Client: The target is an HTH arsR-type domain-containing protein from Gammaproteobacteria: MENDERLDAVFFALSDKRRRLLLAELAAGPRSVSELATITGMKLSATSKHIALLEAGSLLFKTRHKREVYCHLNFDVWQEVTSYIAMHAKFWSGRIDELEAHLKDTGAR

The starting design is a 91-residue minibinder: DDLEEEVKELKKRIKSIKKLVKEFIKRNGSGYDFLLDELEDVIEFIDFILKTGKKNGNEEPFKILIALLYVEIQPVIEKIFKAPEEEKKKQ

A model of the two together, with the target as the first chain:
């Protein structure tokens, strides 16, 4: 029950390209909200809203240092998420095989 | 290293798909050029992953980036599947 709610929140958080970009940058290390806004080209207010959604899914946590808020990936949660997604890795290889065949078959109709 | 090789193989396959999509566009018109842009975005993200993984040395960030890659690829693949079906409907 709790795992289902967490997983729903995680996939909601991952459904937006801008939030995925923020997470990708955080994979390289902790960053301030100001840095994330600059890297992604988003306004600070929009960045903060996306970070709040990621925090609600427990995908990151925030710390304060002086006047800056720093974002950190929550690696414990990410171990669960990556394990779930990785067990579908063979599905992706098979899906790509299907796509290649589908595109090659376009001439025959 | 196994994960890095998987990502490199996926890049090779995405490039192959991009080539096939170029051939599809030649037959069916430039209305599908956006698919090439989306595939290039995927390739650029793969390059980011390979660069970032080498810098960190820690496998956990690399696994996170790979998970994000699979989420990123899903809608692109589905759009490419739909393109030939859309052309068949234009009889």
């Amino acid at each position: 029950m709790e795992n289902d709610e967490r997983l729903d929140a995680v996939f909601f958080a991952l459904s937006d390209k801008r939030r995925r970009l923020l997470l990708a940058e955080l994979a390289a290390g902790p960053r301030s909200v100001s840095e994330l806004a600059t890297i992604t080209g988003m306004k600070l207010s929009a960045t903060s809203k996306h970070i709040a959604l990621l925090e609600a899914g427990s995908l990151l946590f925030k710390t304060r240092h002086k006047r800056e808020v720093y974002c950190h990936l929550n690696f414990d949660v990410w171990q669960e998420v990556t394990s779930y997604i990785a067990m579908h890795a063979k599905f992706w290889s098979g899906r790509i095989d299907e796509l290649e065949a589908h595109l090659k078959d376009t001439g025959a109709r | 290293d196994d994960l890095e090789e998987e990502v490199k193989e996926l890049k090779k396959r995405i490039k192959s798909i991009k080539k096939l999509v170029k051939e599809f566009i030649k037959r069916n018109g430039s209305g599908y050029d956006f698919l090439l842009d989306e595939l290039e975005d995927v390739i650029e993200f793969i390059d980011f992953i390979l660069k970032t993984g080498k810098k960190n040395g820690n496998e956990e960030p690399f696994k996170i980036l790979i998970a994000l890659l699979y989420v990123e690829i899903q809608p692109v693949i589905e759009k490419i599947f739909k393109a030939p079906e859309e052309e068949k409907k234009k009889q």

How does it sit?

Consultant: All structures and binding effects here are computed, with none measured experimentally. The binder's helix 3 runs from a patch around target A24 and W78 to the target helix bearing W92, L99 and L103. Helix 1 also lies against that helix, while helix 2 meets target K17, A24 and A28.

Client: How does a mutant with F48Y, E60N, L68G and Q74K compare?

Consultant: It ranks far lower, with no reliable placement on the target. Binder L68, in helix 3, normally nestles among target R20, L23, A24 and W78. Glycine would remove that packing and loosen the helix, though the other substitutions may share the blame.

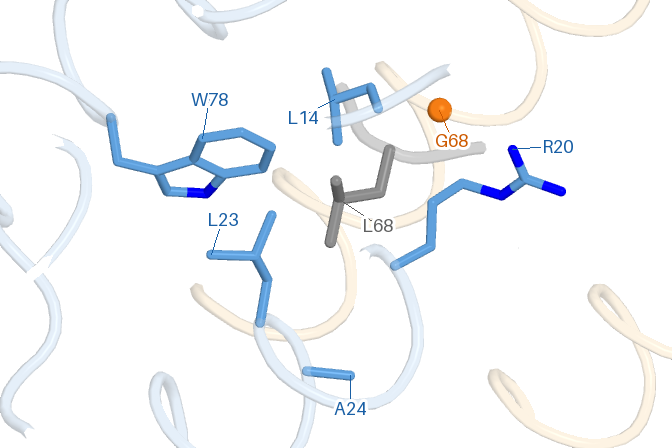
L68G near target R20, L23, A24 and W78, with the old side chain gray, the new orange and target residues blue. Throughout, dashed lines are the polar contacts of just the one model drawn; the text counts only contacts that most of the models share.

Client: What about R13W, S16V, E72L and I77M?

Consultant: Computed binding goes down sharply, and the pose is uncertain. Binder R13 in helix 1 originally forms salt bridges with target D97 and E100, as E72 in helix 3 does with target K17 and R20. Hydrophobic replacements cannot pair with those charges.

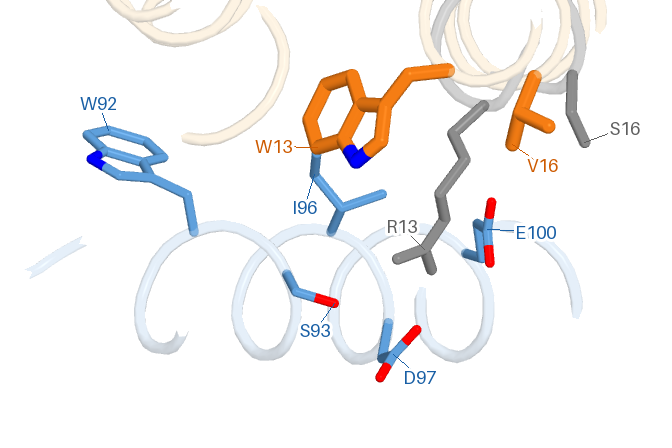
R13W and S16V overlaid on the earlier pose, near target S93, D97 and E100.

Client: And R13A, L68I, Q74M and E78D?

Consultant: This mutant ranks far lower and cannot be placed confidently. Alanine gives up binder R13's polar contacts, and the shorter aspartate may not reach target R95, the partner of binder E78. Neither effect is isolated.

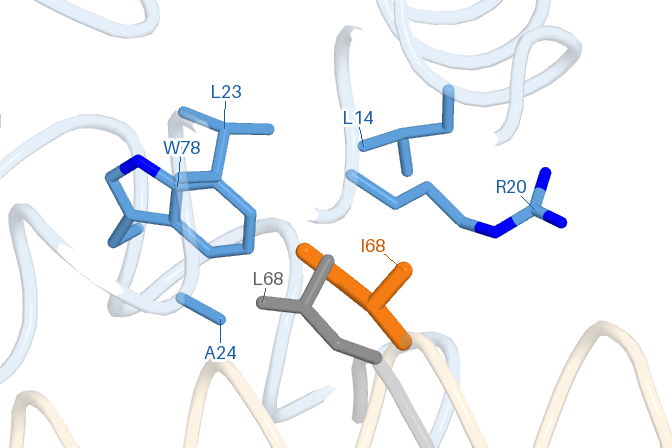
L68I overlaid on the earlier pose, near target L23, A24 and W78.

Client: What does R13Y do alone?

Consultant: It is expected to be a much weaker binder, with no dependable pose. The arginine hydrogen-bonds to target S93, lies against I96 and pairs with nearby acids. Tyrosine probably fails to supply that combination of flexible reach and positive charge.

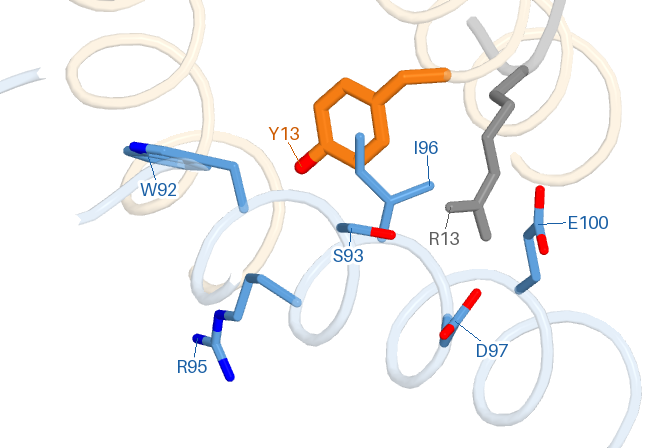
R13Y overlaid on the earlier pose, near target S93, I96, D97 and E100.

Client: How about R27N, L68I, Y70D and E72D?

Consultant: Computed binding goes far down, leaving the arrangement unclear. Binder Y70 in helix 3 normally covers target I85 and W92. Putting a charge against those nonpolar groups is one plausible cost.

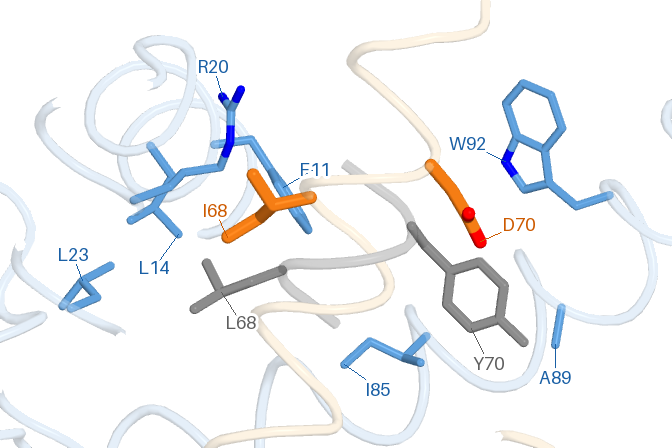
L68I and Y70D near target L23, I85, A89 and W92.

Client: What happens with I17L, E60L, K63E and F81S?

Consultant: The mutant ranks lower. Binder F81 in helix 3 rests against target R95, E98, L99 and H102, whereas serine only grazes R95. The other substituted positions keep some or all of their contacts, so the missing ring is the likeliest cause.

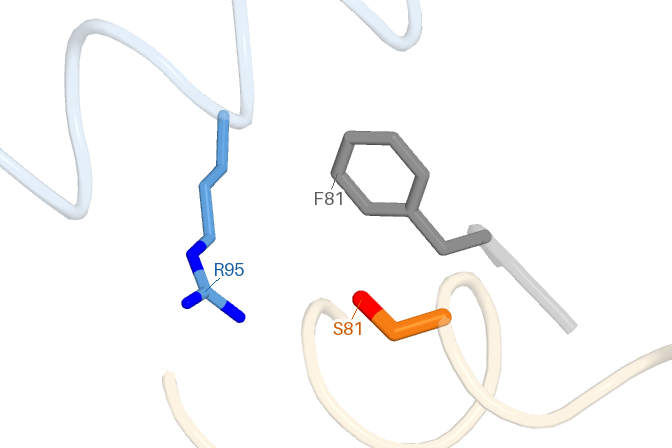
F81S near target R95, with the old binder overlaid on the new pose.

Client: And E60Q, K63F, L65F and E85R?

Consultant: That ranks far lower, without a trustworthy pose. Binder L65 in helix 3 fits against target A24 and A27, where phenylalanine may be too bulky, although any of these substitutions could contribute.

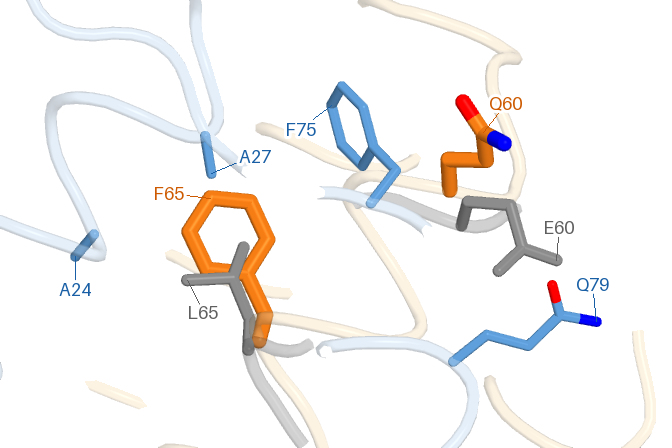
L65F and E60Q near target A24, A27, F75 and Q79.

Client: What about reversing a charge with E78R?

Consultant: Computed binding goes down. This helix 3 glutamate forms a salt bridge with target R95, while arginine finds no lasting partner and may be repelled. Binder F81 also loses its backbone hydrogen bond to target H102.

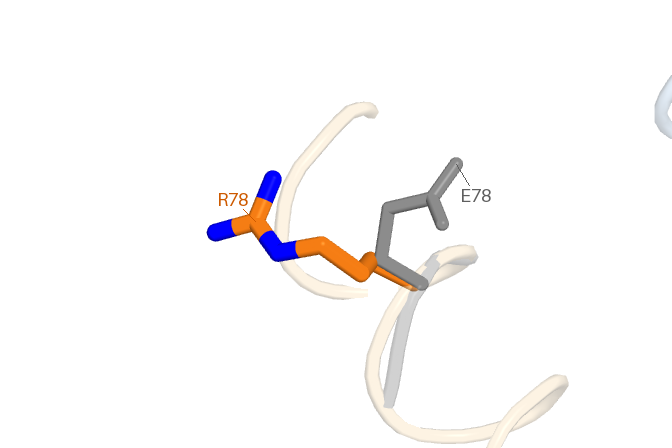
E78R, with the old binder overlaid on the new pose and no target residue close enough to draw.

Client: How do P61Q, V71I, Q74K and K88H fare?

Consultant: They rank lower together. In helix 3, Q61 adds a hydrogen bond to target A27's backbone, and I71 reaches target L14 and I85. However, binder E78 loses target R95, binder I77 loses target L99, and binder R13 loses the backbone of target S93, which may outweigh the gains.

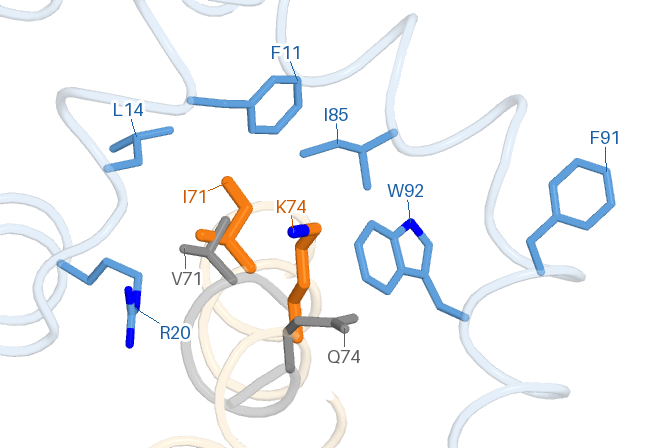
V71I and Q74K near target L14, R20, I85 and W92.

Client: What does L65V do?

Consultant: It is expected to be a far weaker binder, and its placement is unresolved. Valine is shorter than leucine and less comfortable in a helix, so it may fail to reach target A24 and A27. Hydrophobicity alone seems insufficient here.

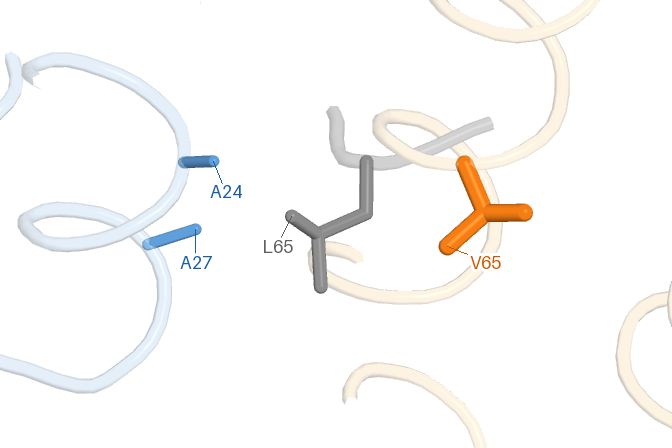
L65V overlaid on the earlier pose, near target A24 and A27.

Client: And F48M, K63E, I77T and E78D?

Consultant: Computed binding goes down steeply. Binder F48 in helix 2 ordinarily touches target A24, while I77 and E78 in helix 3 meet target L99 and R95. Smaller side chains could weaken these contacts, but there is no reliable pose to confirm it.

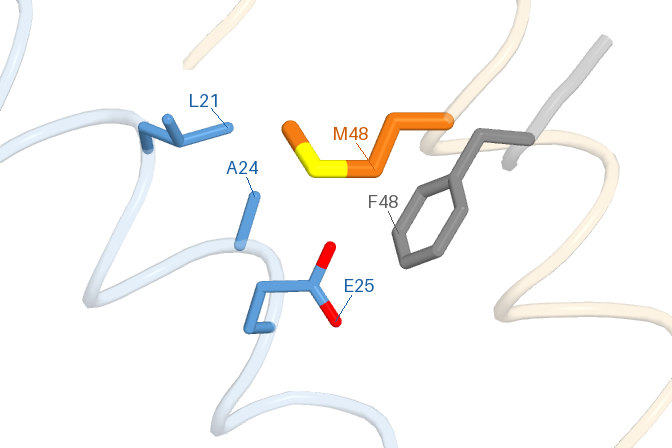
F48M near target L21, A24 and E25.

Client: What about P84L?

Consultant: It ranks far higher and replaces the starting design as the incumbent. Proline, late in helix 3, touches target H102 and T106; leucine instead meets L103, which binder V21 now also reaches. Better hydrophobic packing and a more regular helix plausibly outweigh the losses, which include binder R13's salt bridge to target E100.

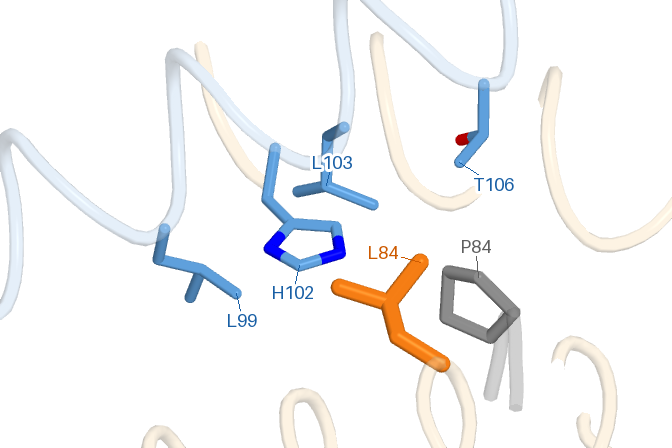
P84L near target L99, H102, L103 and T106.

Client: With L84 carried forward, what do R27W, P61M, K63S and L68Y do?

Consultant: The mutant ranks lower than the incumbent. Binder Y68 meets target F11, L14 and S15 instead of leucine's patch, the pose shifts, and binder D41 loses its salt bridge to target K17. Tyrosine may be too large for the original site, though it is not the only change.

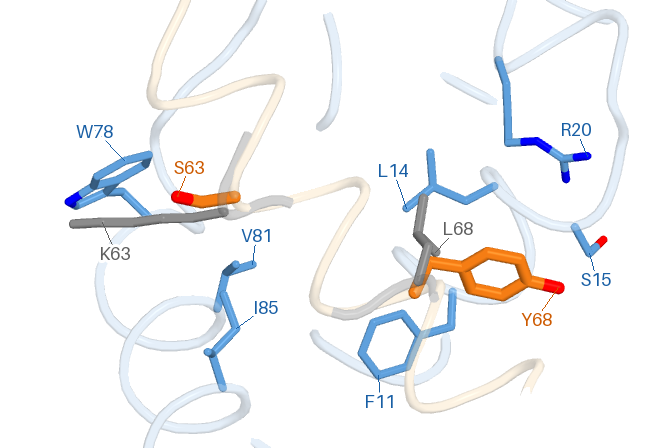
L68Y and K63S near target F11, L14, S15 and W78, with the old binder overlaid on the new pose.

Client: How about P61I?

Consultant: Computed binding is essentially unchanged, so proline stays. Early in helix 3, isoleucine keeps the contact with target A27 and adds F75, but the extra packing brings no clear benefit.

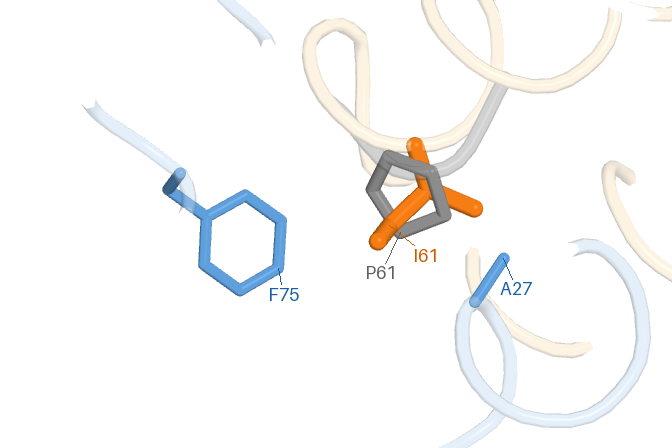
P61I near target A27 and F75.

Client: And I17V?

Consultant: It ranks about level and is not adopted. The shorter helix 1 side chain still touches target E100 but loses L99, suggesting that this position tolerates a little trimming.

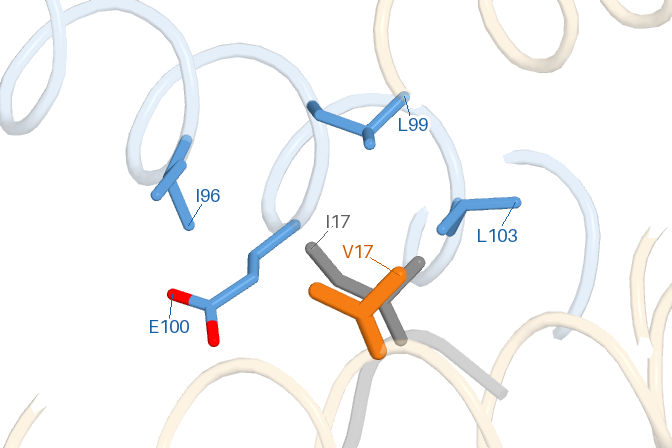
I17V near target I96, L99, E100 and L103.

Client: What does F48W change?

Consultant: It is expected to bind about equally well, and the incumbent stands. Phenylalanine in helix 2 now lies against target A24 and E25, while tryptophan touches only A24. The larger ring apparently finds nothing more to cover.

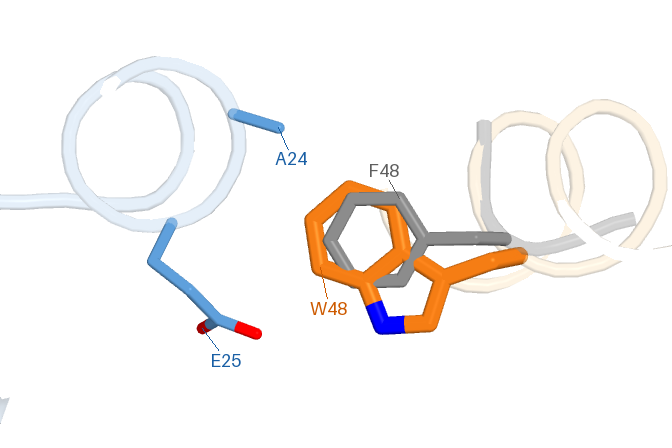
F48W near target A24 and E25.

Client: What about D41M, I64V, A67V and I77T?

Consultant: Computed binding goes down. Methionine in helix 2 forfeits the salt bridge to target K17. In helix 3, V64 keeps its partners, V67 trades target I85 for V81, and T77 trades target I96 for W92. The lost charge pair and altered packing may both matter.

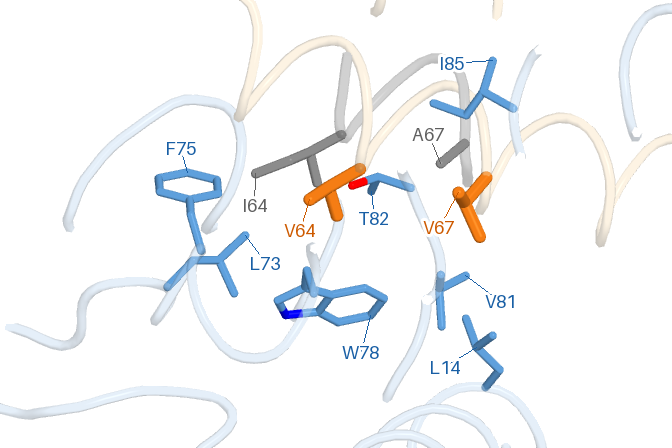
I64V and A67V near target L73, F75, W78, V81 and T82.

Client: And E9S, R27K, Q74M and I80T?

Consultant: This mutant ranks higher and becomes the incumbent. In helix 3, M74 keeps target W92 and adds R95, plausibly because methionine suits an aromatic ring and arginine's carbon chain; T80 keeps target L99 but loses L103. In helix 1, K27 hydrogen-bonds to the backbone of target G107 instead of T106, and S9, like the glutamate before it, has no stable contact. Binder S16 also gains a hydrogen bond to target E100. No single substitution can take the credit.

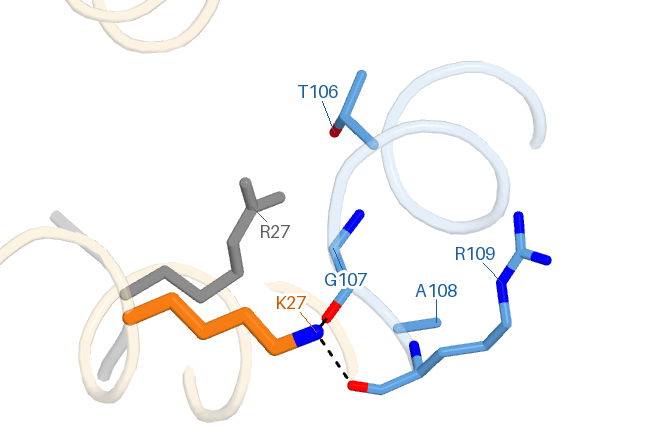
R27K near target T106, G107, A108 and R109.

Client: On that background, what does E60M do?

Consultant: It ranks about the same and is left out. The glutamate, early in helix 3, has no persistent contact in the incumbent, whereas methionine lies against target F75, W78 and Q79. The contacts do not explain why this earns nothing.

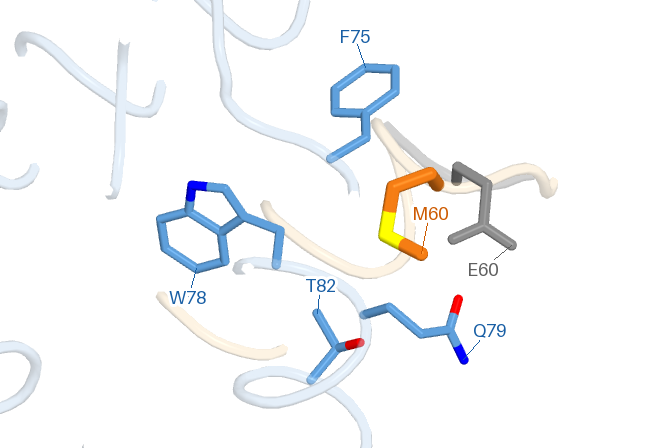
E60M near target F75, W78, Q79 and T82.

Client: Which design comes out best overall?

Consultant: The one carrying E9S, R27K, Q74M, I80T and P84L. It ranks far higher than the start, and its interface is confidently predicted. Its sequence is: DDLEEEVKSLKKRIKSIKKLVKEFIKKNGSGYDFLLDELEDVIEFIDFILKTGKKNGNEEPFKILIALLYVEIMPVIEKTFKALEEEKKKQ

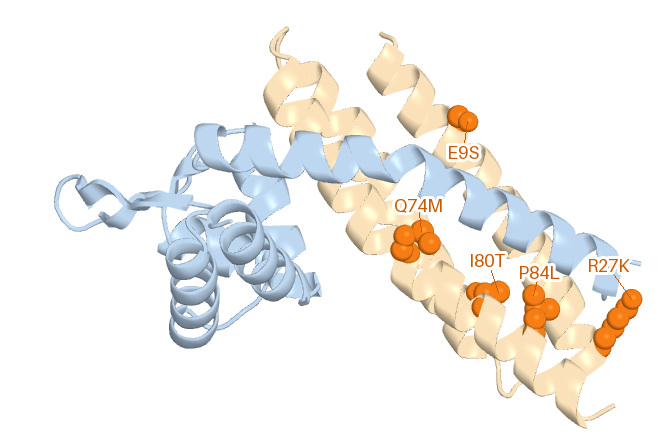
The final complex, with the target pale blue, the binder pale orange and side chains that differ from the start as orange spheres.

Client: So what does this target want from a binder?

Consultant: The predictions favor a long hydrophobic face on helix 3. At one end, binder I64, L65 and L68 cover the patch around target A24, A27 and W78, with leucine preferred at 65 and probably at 68. Further along, binder Y70, M74, I77 and F81 offer aromatic and aliphatic surfaces to target W92, I96 and L99. Leucine at 84, against target L103, gives the clearest single gain.

They also favor complementary charges around that face: binder R13 beside target D97, binder E78 beside target R95 and, less certainly, binder D41 and E72 beside target K17 and R20. They argue against tyrosine at binder position 13, valine at 65 and a positive charge at 78. Combined substitutions also caution against removing the rings at 70 and 81, while a larger ring at 48 or extra packing at 60 or 61 leaves computed binding about where it is.